The target is a VRR-NUC domain-containing protein from Candidatus Kaiserbacteria bacterium.

Target sequence: MHRAARRDKNEAEIIEALRRHGYSVDQVDSDGTPDLLVGFAGINLLMEVKSKSGKLTKPQVKWHEHWGGQKAIIRSVDEALNVAEGYFNA

Starting nanobody, numbered sequentially along the chain: QVQLQESGGGLVQAGGSLTLSCAVSGLTRIINAMGWFRQAPGKEREFVAAIANLRGRTYYTDSVKGRFTISRDNAKNTVFLQMNSLKPEDTAVYYCAANTIILWSDPDDEELYSYWGQGTQVTVSS

Predicted structure:
Amino acid sequence: MHRAARRDKNEAEIIEALRRHGYSVDQVDSDGTPDLLVGFAGINLLMEVKSKSGKLTKPQVKWHEHWGGQKAIIRSVDEALNVAEGYFNA
Amino acid sequence: QVQLQESGGGLVQAGGSLTLSCAVSGLTRIINAMGWFRQAPGKEREFVAAIANLRGRTYYTDSVKGRFTISRDNAKNTVFLQMNSLKPEDTAVYYCAANTIILWSDPDDEELYSYWGQGTQVTVSS
Repeated sequence: MHRAARRDKNEAEIIEALRRHGYSVDQVDSDGTPDLLVGFAGINLLMEVKSKSGKLTKPQVKWHEHWGGQKAIIRSVDEALNVAEGYFNA
Repeated sequence: QVQLQESGGGLVQAGGSLTLSCAVSGLTRIINAMGWFRQAPGKEREFVAAIANLRGRTYYTDSVKGRFTISRDNAKNTVFLQMNSLKPEDTAVYYCAANTIILWSDPDDEELYSYWGQGTQVTVSS
């Protein structure tokens, strides 16, 4: 239980930073799916939050292979903001 | 189905140059990055270079920086690898790969690439 709290803290910081920059953010609680649904300017992006060295689990690999919509992997606040800025303002 | 086809491989003398091309067809998915990997005889496949749609960012493994340049022609869905100052240790089968995930880091993780070409041989003689 308490090991998950470190991942939750990283994710919480990312959510907070995205919201401060004007993005809509919700958490997705489904096995294998990306952690965050991010919205801006009429479109959506799913973001998988991983630790510095974290790898996708087998369910996550399967989900990413099958999913036809846009998705990203991010590991920090800076990555999340850069990805969001590039994706939504492209 | 997304399909990748490499071309441009061949035999070249050390110090020479080659340009590899990778044509993408069957675009049923948005491709967010394309890259080149290579496999030398008796070795594991290794990352060479990648170019991301996001901001056109490029990535290179250290051994090719300054010698190789990756680029893309969005109008033709084609990615190029310009290889200059070739060395015998660049001899390998070069594979084009594509992924559908937006990556800011980890362009060298081949497990994130869903589509692969069949490979093109590059041989650099001394």

All structures and binding effects here are computed, and none has been measured.

Q: Characterise the predicted binding outcome of P107A.

A: Improved predicted binding, so the edit is kept. Neither proline nor alanine at this CDR3 position steadily touches the target. Elsewhere, the binder's Thr100 gains a backbone hydrogen bond to target Lys71, while its Arg29 loses one to the backbone of Trp67. Removing proline may let the loop settle differently.

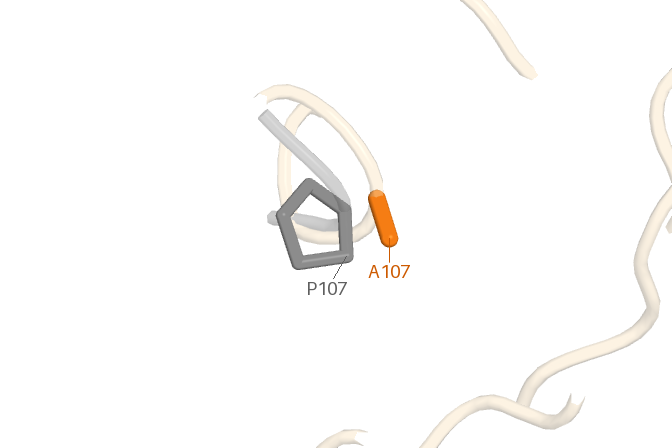
P107A, with no target residue near enough to draw; close-ups show old side chains in gray, new in orange and target residues in blue. Dashes in these pictures mark polar contacts in a single prediction; the text counts only contacts that most of the models share.

Q: Is R29P/I101T/L103F expected to enhance or reduce affinity?

A: Expected to reduce it greatly, leaving no reliable docking. In the best design so far, CDR1's Arg29 hydrogen-bonds to the backbone of target Glu65 and His66, which proline cannot do. In CDR3, Ile101 rests against target His64, Lys71, Ala72 and Ile73, and Leu103 against Ile73. Any of these edits could be responsible.

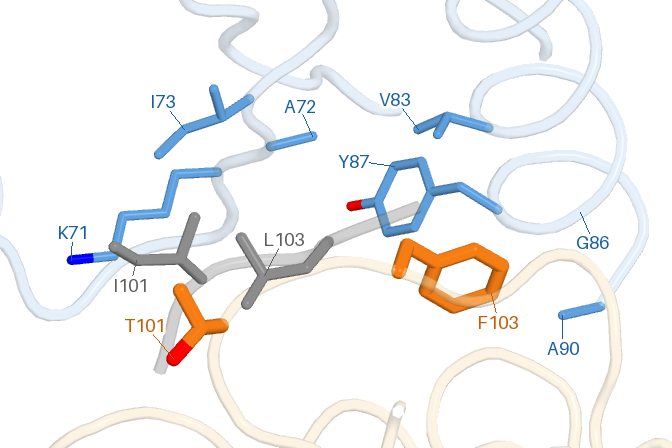
I101T/L103F near target Lys71, Ala72, Ile73 and Tyr87.

Q: Does I102F bring stronger predicted binding than the best design so far?

A: No, predicted binding weakens sharply, and the placement becomes uncertain. The binder's Ile102 pairs its backbone with the target strand at Lys71 and Ile73, while its side chain nestles against Ala72, Val83 and Tyr87. Phenylalanine is also hydrophobic, but probably too bulky for this space.

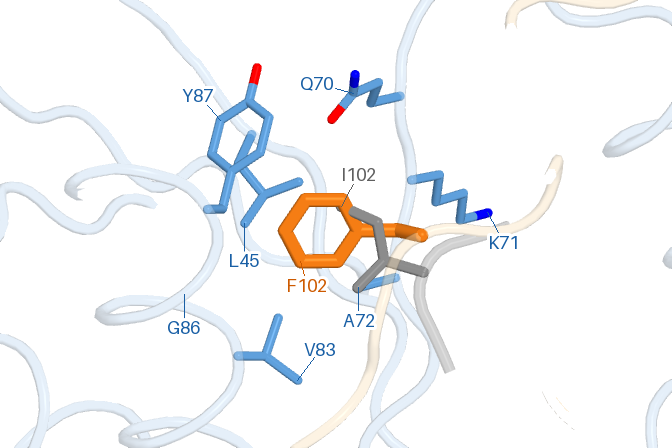
I102F near target Ala72, Val83 and Tyr87.

Q: Is the R55L/L103D/D106A variant modelled to hold the target more tightly?

A: Seemingly not; its predicted grip loosens greatly, with no dependable binding position. The edits remove the salt bridges from CDR2's Arg55 to target Glu85 and from CDR3's Asp106 to target Arg75. They also put a charge where Leu103 meets the target's nonpolar Ile73. Each is plausibly costly.

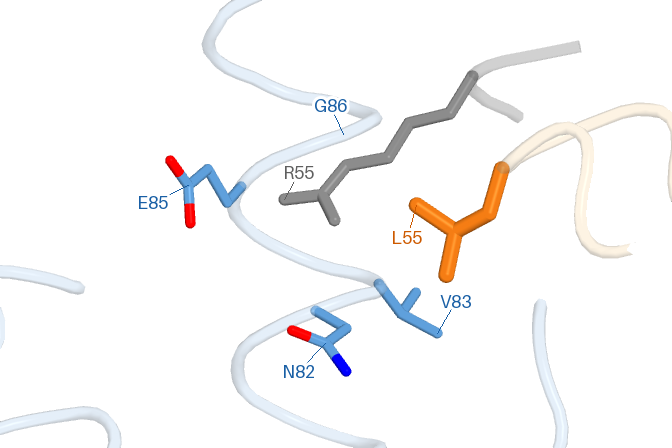
R55L near target Asn82 and Glu85.

Q: Characterise the predicted binding outcome of L54F/S105F/L112F.

A: Severely impaired predicted binding, without a trustworthy arrangement. Beforehand, the binder's Leu54 lies against target Val83 and Gly86, Ser105 hydrogen-bonds to Glu79, and Leu112 contacts Leu56 and Ile73. The rings may crowd the interface, but this step cannot separate their effects.

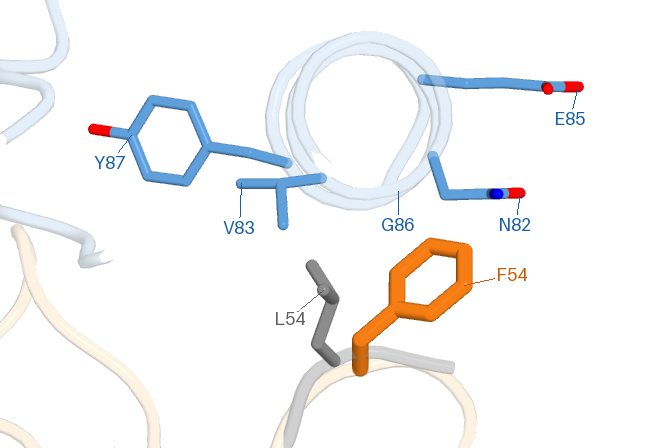
L54F, overlaid on the earlier design's pose, near target Val83, Gly86 and Tyr87.

Q: Is S105F alone expected to enhance or reduce affinity?

A: Expected to reduce it greatly. Phenylalanine still touches target Glu79, but cannot make serine's hydrogen bond. A small polar group appears to suit this acidic neighbour, and this edit could by itself explain the previous step's loss.

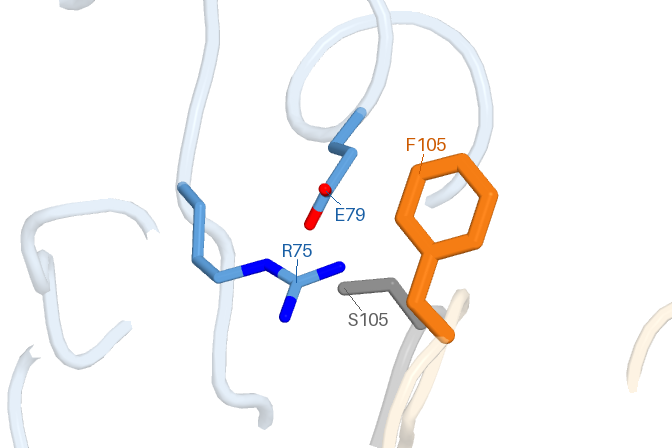
S105F near target Arg75 and Glu79.

Q: Does T100E bring stronger predicted binding than the best design so far?

A: No, predicted binding weakens drastically, and no convincing complex emerges. CDR3's Thr100 hydrogen-bonds to target Lys71 through both side chain and backbone. Glutamate might seem a natural partner for lysine, but may be too long for this close fit.

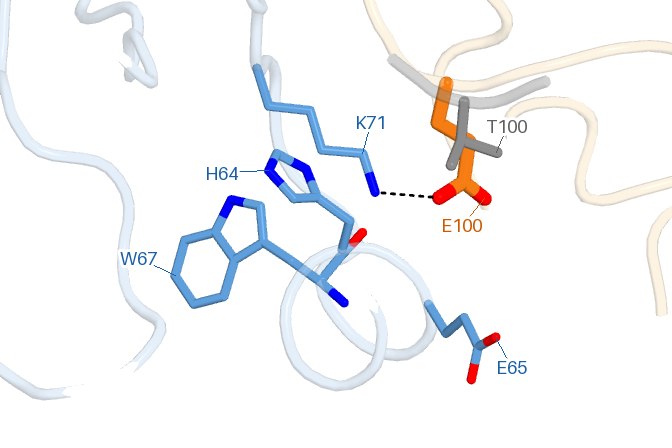
T100E near target His64, Glu65 and Lys71.

Q: Is the R55G variant modelled to hold the target more tightly?

A: Seemingly not; its predicted grip loosens. Glycine gives up the salt bridge to target Glu85 and makes no steady contact. The binder's Arg29 also loses its bonds to Glu65 and His66, and Ile30 leaves Gln70, suggesting that Arg55 helps position CDR1 too.

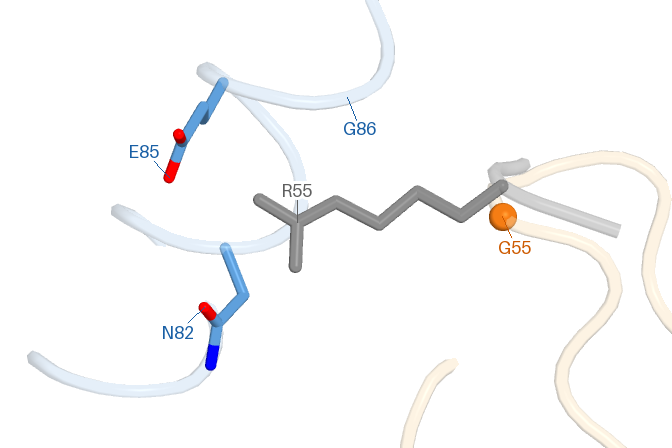
R55G near target Asn82, Glu85 and Gly86.

Q: Characterise the predicted binding outcome of I102Q/W104H/D106W.

A: Heavily impaired predicted binding, with the docking unresolved. Polar glutamine replaces the binder's Ile102 in its hydrophobic site. Histidine offers less surface than Trp104, which covers Glu79, Asn82 and Val83 on a target helix. Tryptophan at 106 cannot form the salt bridge to Arg75. Their individual costs are unknown.

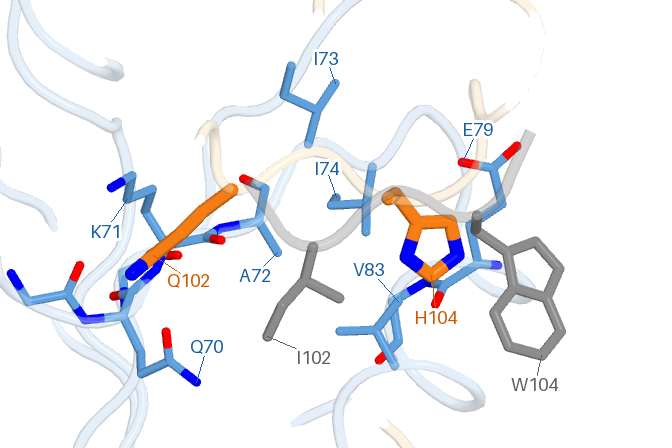
I102Q/W104H, overlaid on the earlier design's pose, near target Ala72, Glu79 and Val83.

Q: Is R55G/S105T/D106Y expected to enhance or reduce affinity?

A: Expected to reduce it greatly. The binder's Gly55 again lacks the salt bridge, and Thr105 only grazes target Arg75 and Glu79, losing serine's hydrogen bond. Tyr106 leans on Arg75 and bonds to the backbone of target Lys52, but forfeits the charge pairing. The loss exceeds that of R55G alone, so the CDR3 edits probably add to it.

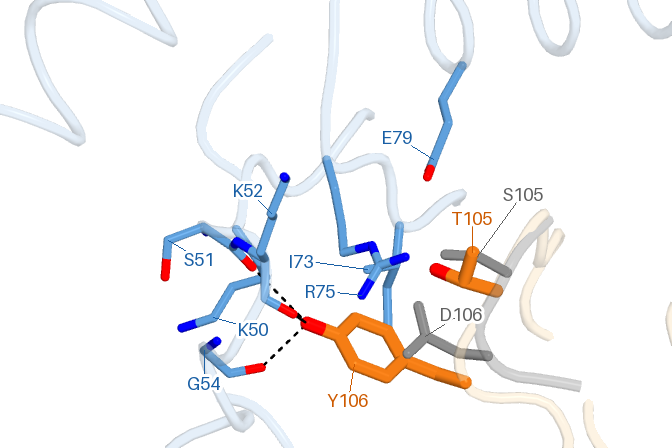
S105T/D106Y near target Lys52, Arg75 and Glu79.

Q: Does N99T bring stronger predicted binding than the best design so far?

A: Yes, stronger binding is predicted, and N99T joins P107A. Neither residue at this CDR3 position steadily contacts the target. The binder even loses Arg29's bond to His66 and Thr100's backbone bond to Lys71, so the contacts do not explain the gain.

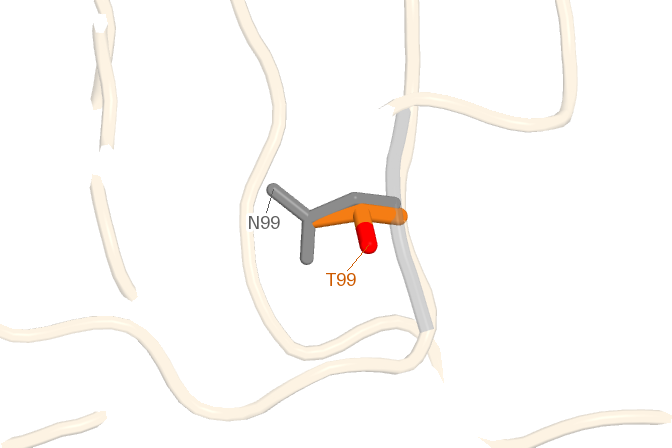
N99T, with no target residue near enough to draw.

Q: Is the S114A variant modelled to hold the target more tightly?

A: Seemingly not; its predicted grip stays similar, and the edit is dropped. Serine and alanine alike only brush target Glu65, so this CDR3 hydroxyl seems to matter little. The binder's Arg29 regains its bond to His66 without evident benefit.

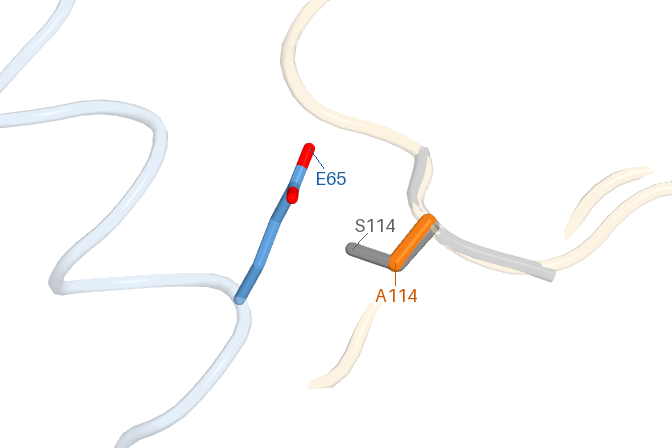
S114A near target Glu65.

Q: Characterise the predicted binding outcome of N32I.

A: Greatly impaired predicted binding, with no reliable placement. CDR1's Asn32 hydrogen-bonds to Gln70 in a target loop. Isoleucine's nonpolar side chain cannot replace that bond.

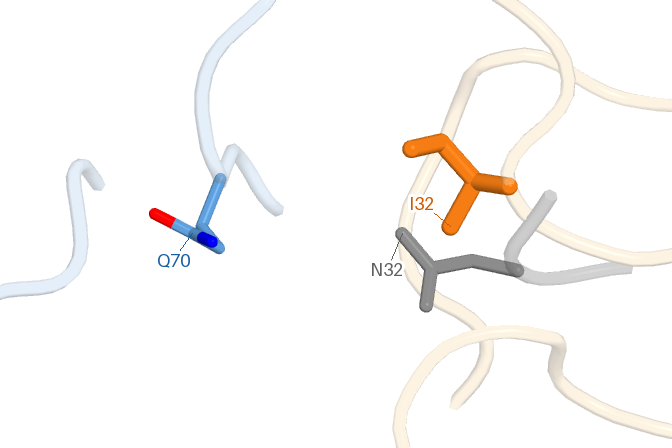
N32I near target Gln70.

Q: Is N32Y expected to enhance or reduce affinity?

A: Expected to reduce it, though less than N32I. Tyrosine lies against target Gln70 without hydrogen-bonding to it, and the binder's Leu54 loses a contact with Tyr87. Touching Gln70 appears to be a poor substitute for bonding to it.

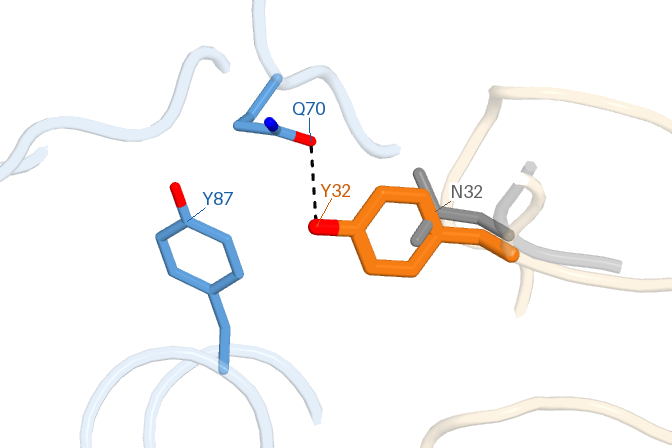
N32Y near target Gln70 and Tyr87.

Q: Does L54I/G56D/E111T bring stronger predicted binding than the best design so far?

A: Yes, stronger binding is predicted, and all three edits are kept. In CDR2, Ile54 retains leucine's contacts with target Gly86 and Tyr87 but loses Val83, while Asp56, like glycine, makes no steady contact. In CDR3, Thr111 skims target Val61 as glutamate does. The binder's Arg29 recovers its bond to His66. These small shifts do not clearly explain the gain, and no single edit can be credited.

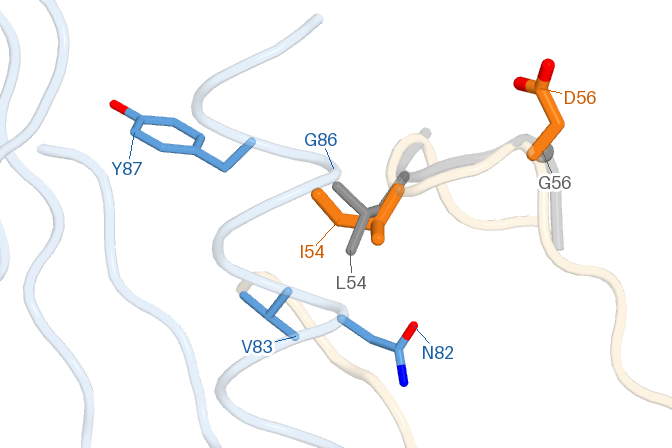
L54I/G56D near target Val83, Gly86 and Tyr87.

Q: Is the N32S variant modelled to hold the target more tightly?

A: Seemingly not; its predicted grip loosens. Serine hardly reaches target Gln70, and the binder's Arg29 loses its bond to His66. Together with isoleucine and tyrosine, this suggests that the position needs both asparagine's reach and its hydrogen bonding.

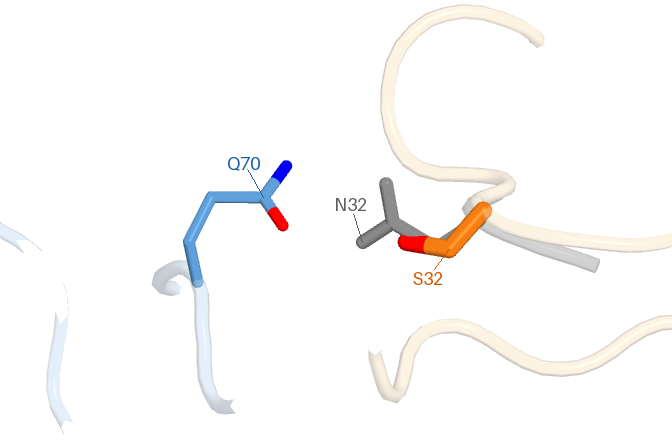
N32S near target Gln70.

The best design overall carries L54I/G56D/N99T/P107A/E111T. It is predicted to bind far better than the starting nanobody, with a confidently modelled interface.

Final sequence: QVQLQESGGGLVQAGGSLTLSCAVSGLTRIINAMGWFRQAPGKEREFVAAIANIRDRTYYTDSVKGRFTISRDNAKNTVFLQMNSLKPEDTAVYYCAATTIILWSDADDETLYSYWGQGTQVTVSS

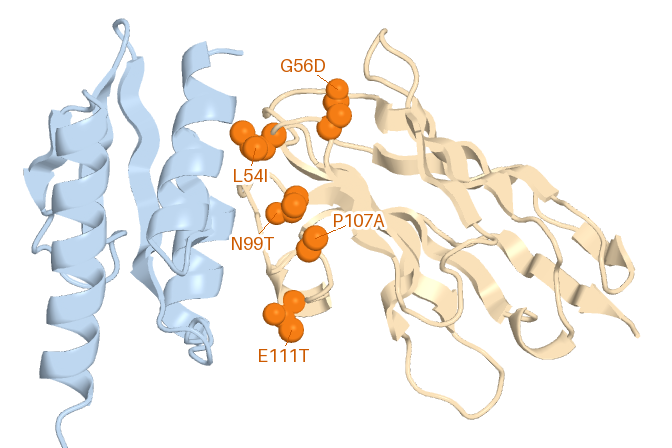
The final complex, with the target in pale blue, the binder in pale orange and side chains that differ from the start as orange spheres.

The predictions favor a binder whose CDR3 pairs with the target's Lys71 to Ile73 strand and covers the neighbouring helix. Binder positions 101 to 103 carry aliphatic side chains, with isoleucine at 102 fitting between strand and helix. Trp104 and Ile54 cover the helix, and Leu112 meets target Ile73. Of these, only position 102 is tested alone.

Around that core, the predictions favor polar partners of the right length: binder Asn32 for target Gln70, Thr100 for Lys71, Ser105 for Glu79, and Arg55 for Glu85 and Asn82. Asp106 pairs with target Arg75, and Arg29 with the backbone of Glu65 and His66, though both are changed only alongside other edits. The predictions argue against rings at 32, 102 or 105, glutamate at 100, and giving up the salt bridges. The predicted gains come from steps that preserve this core and change residues at its edge or away from the target.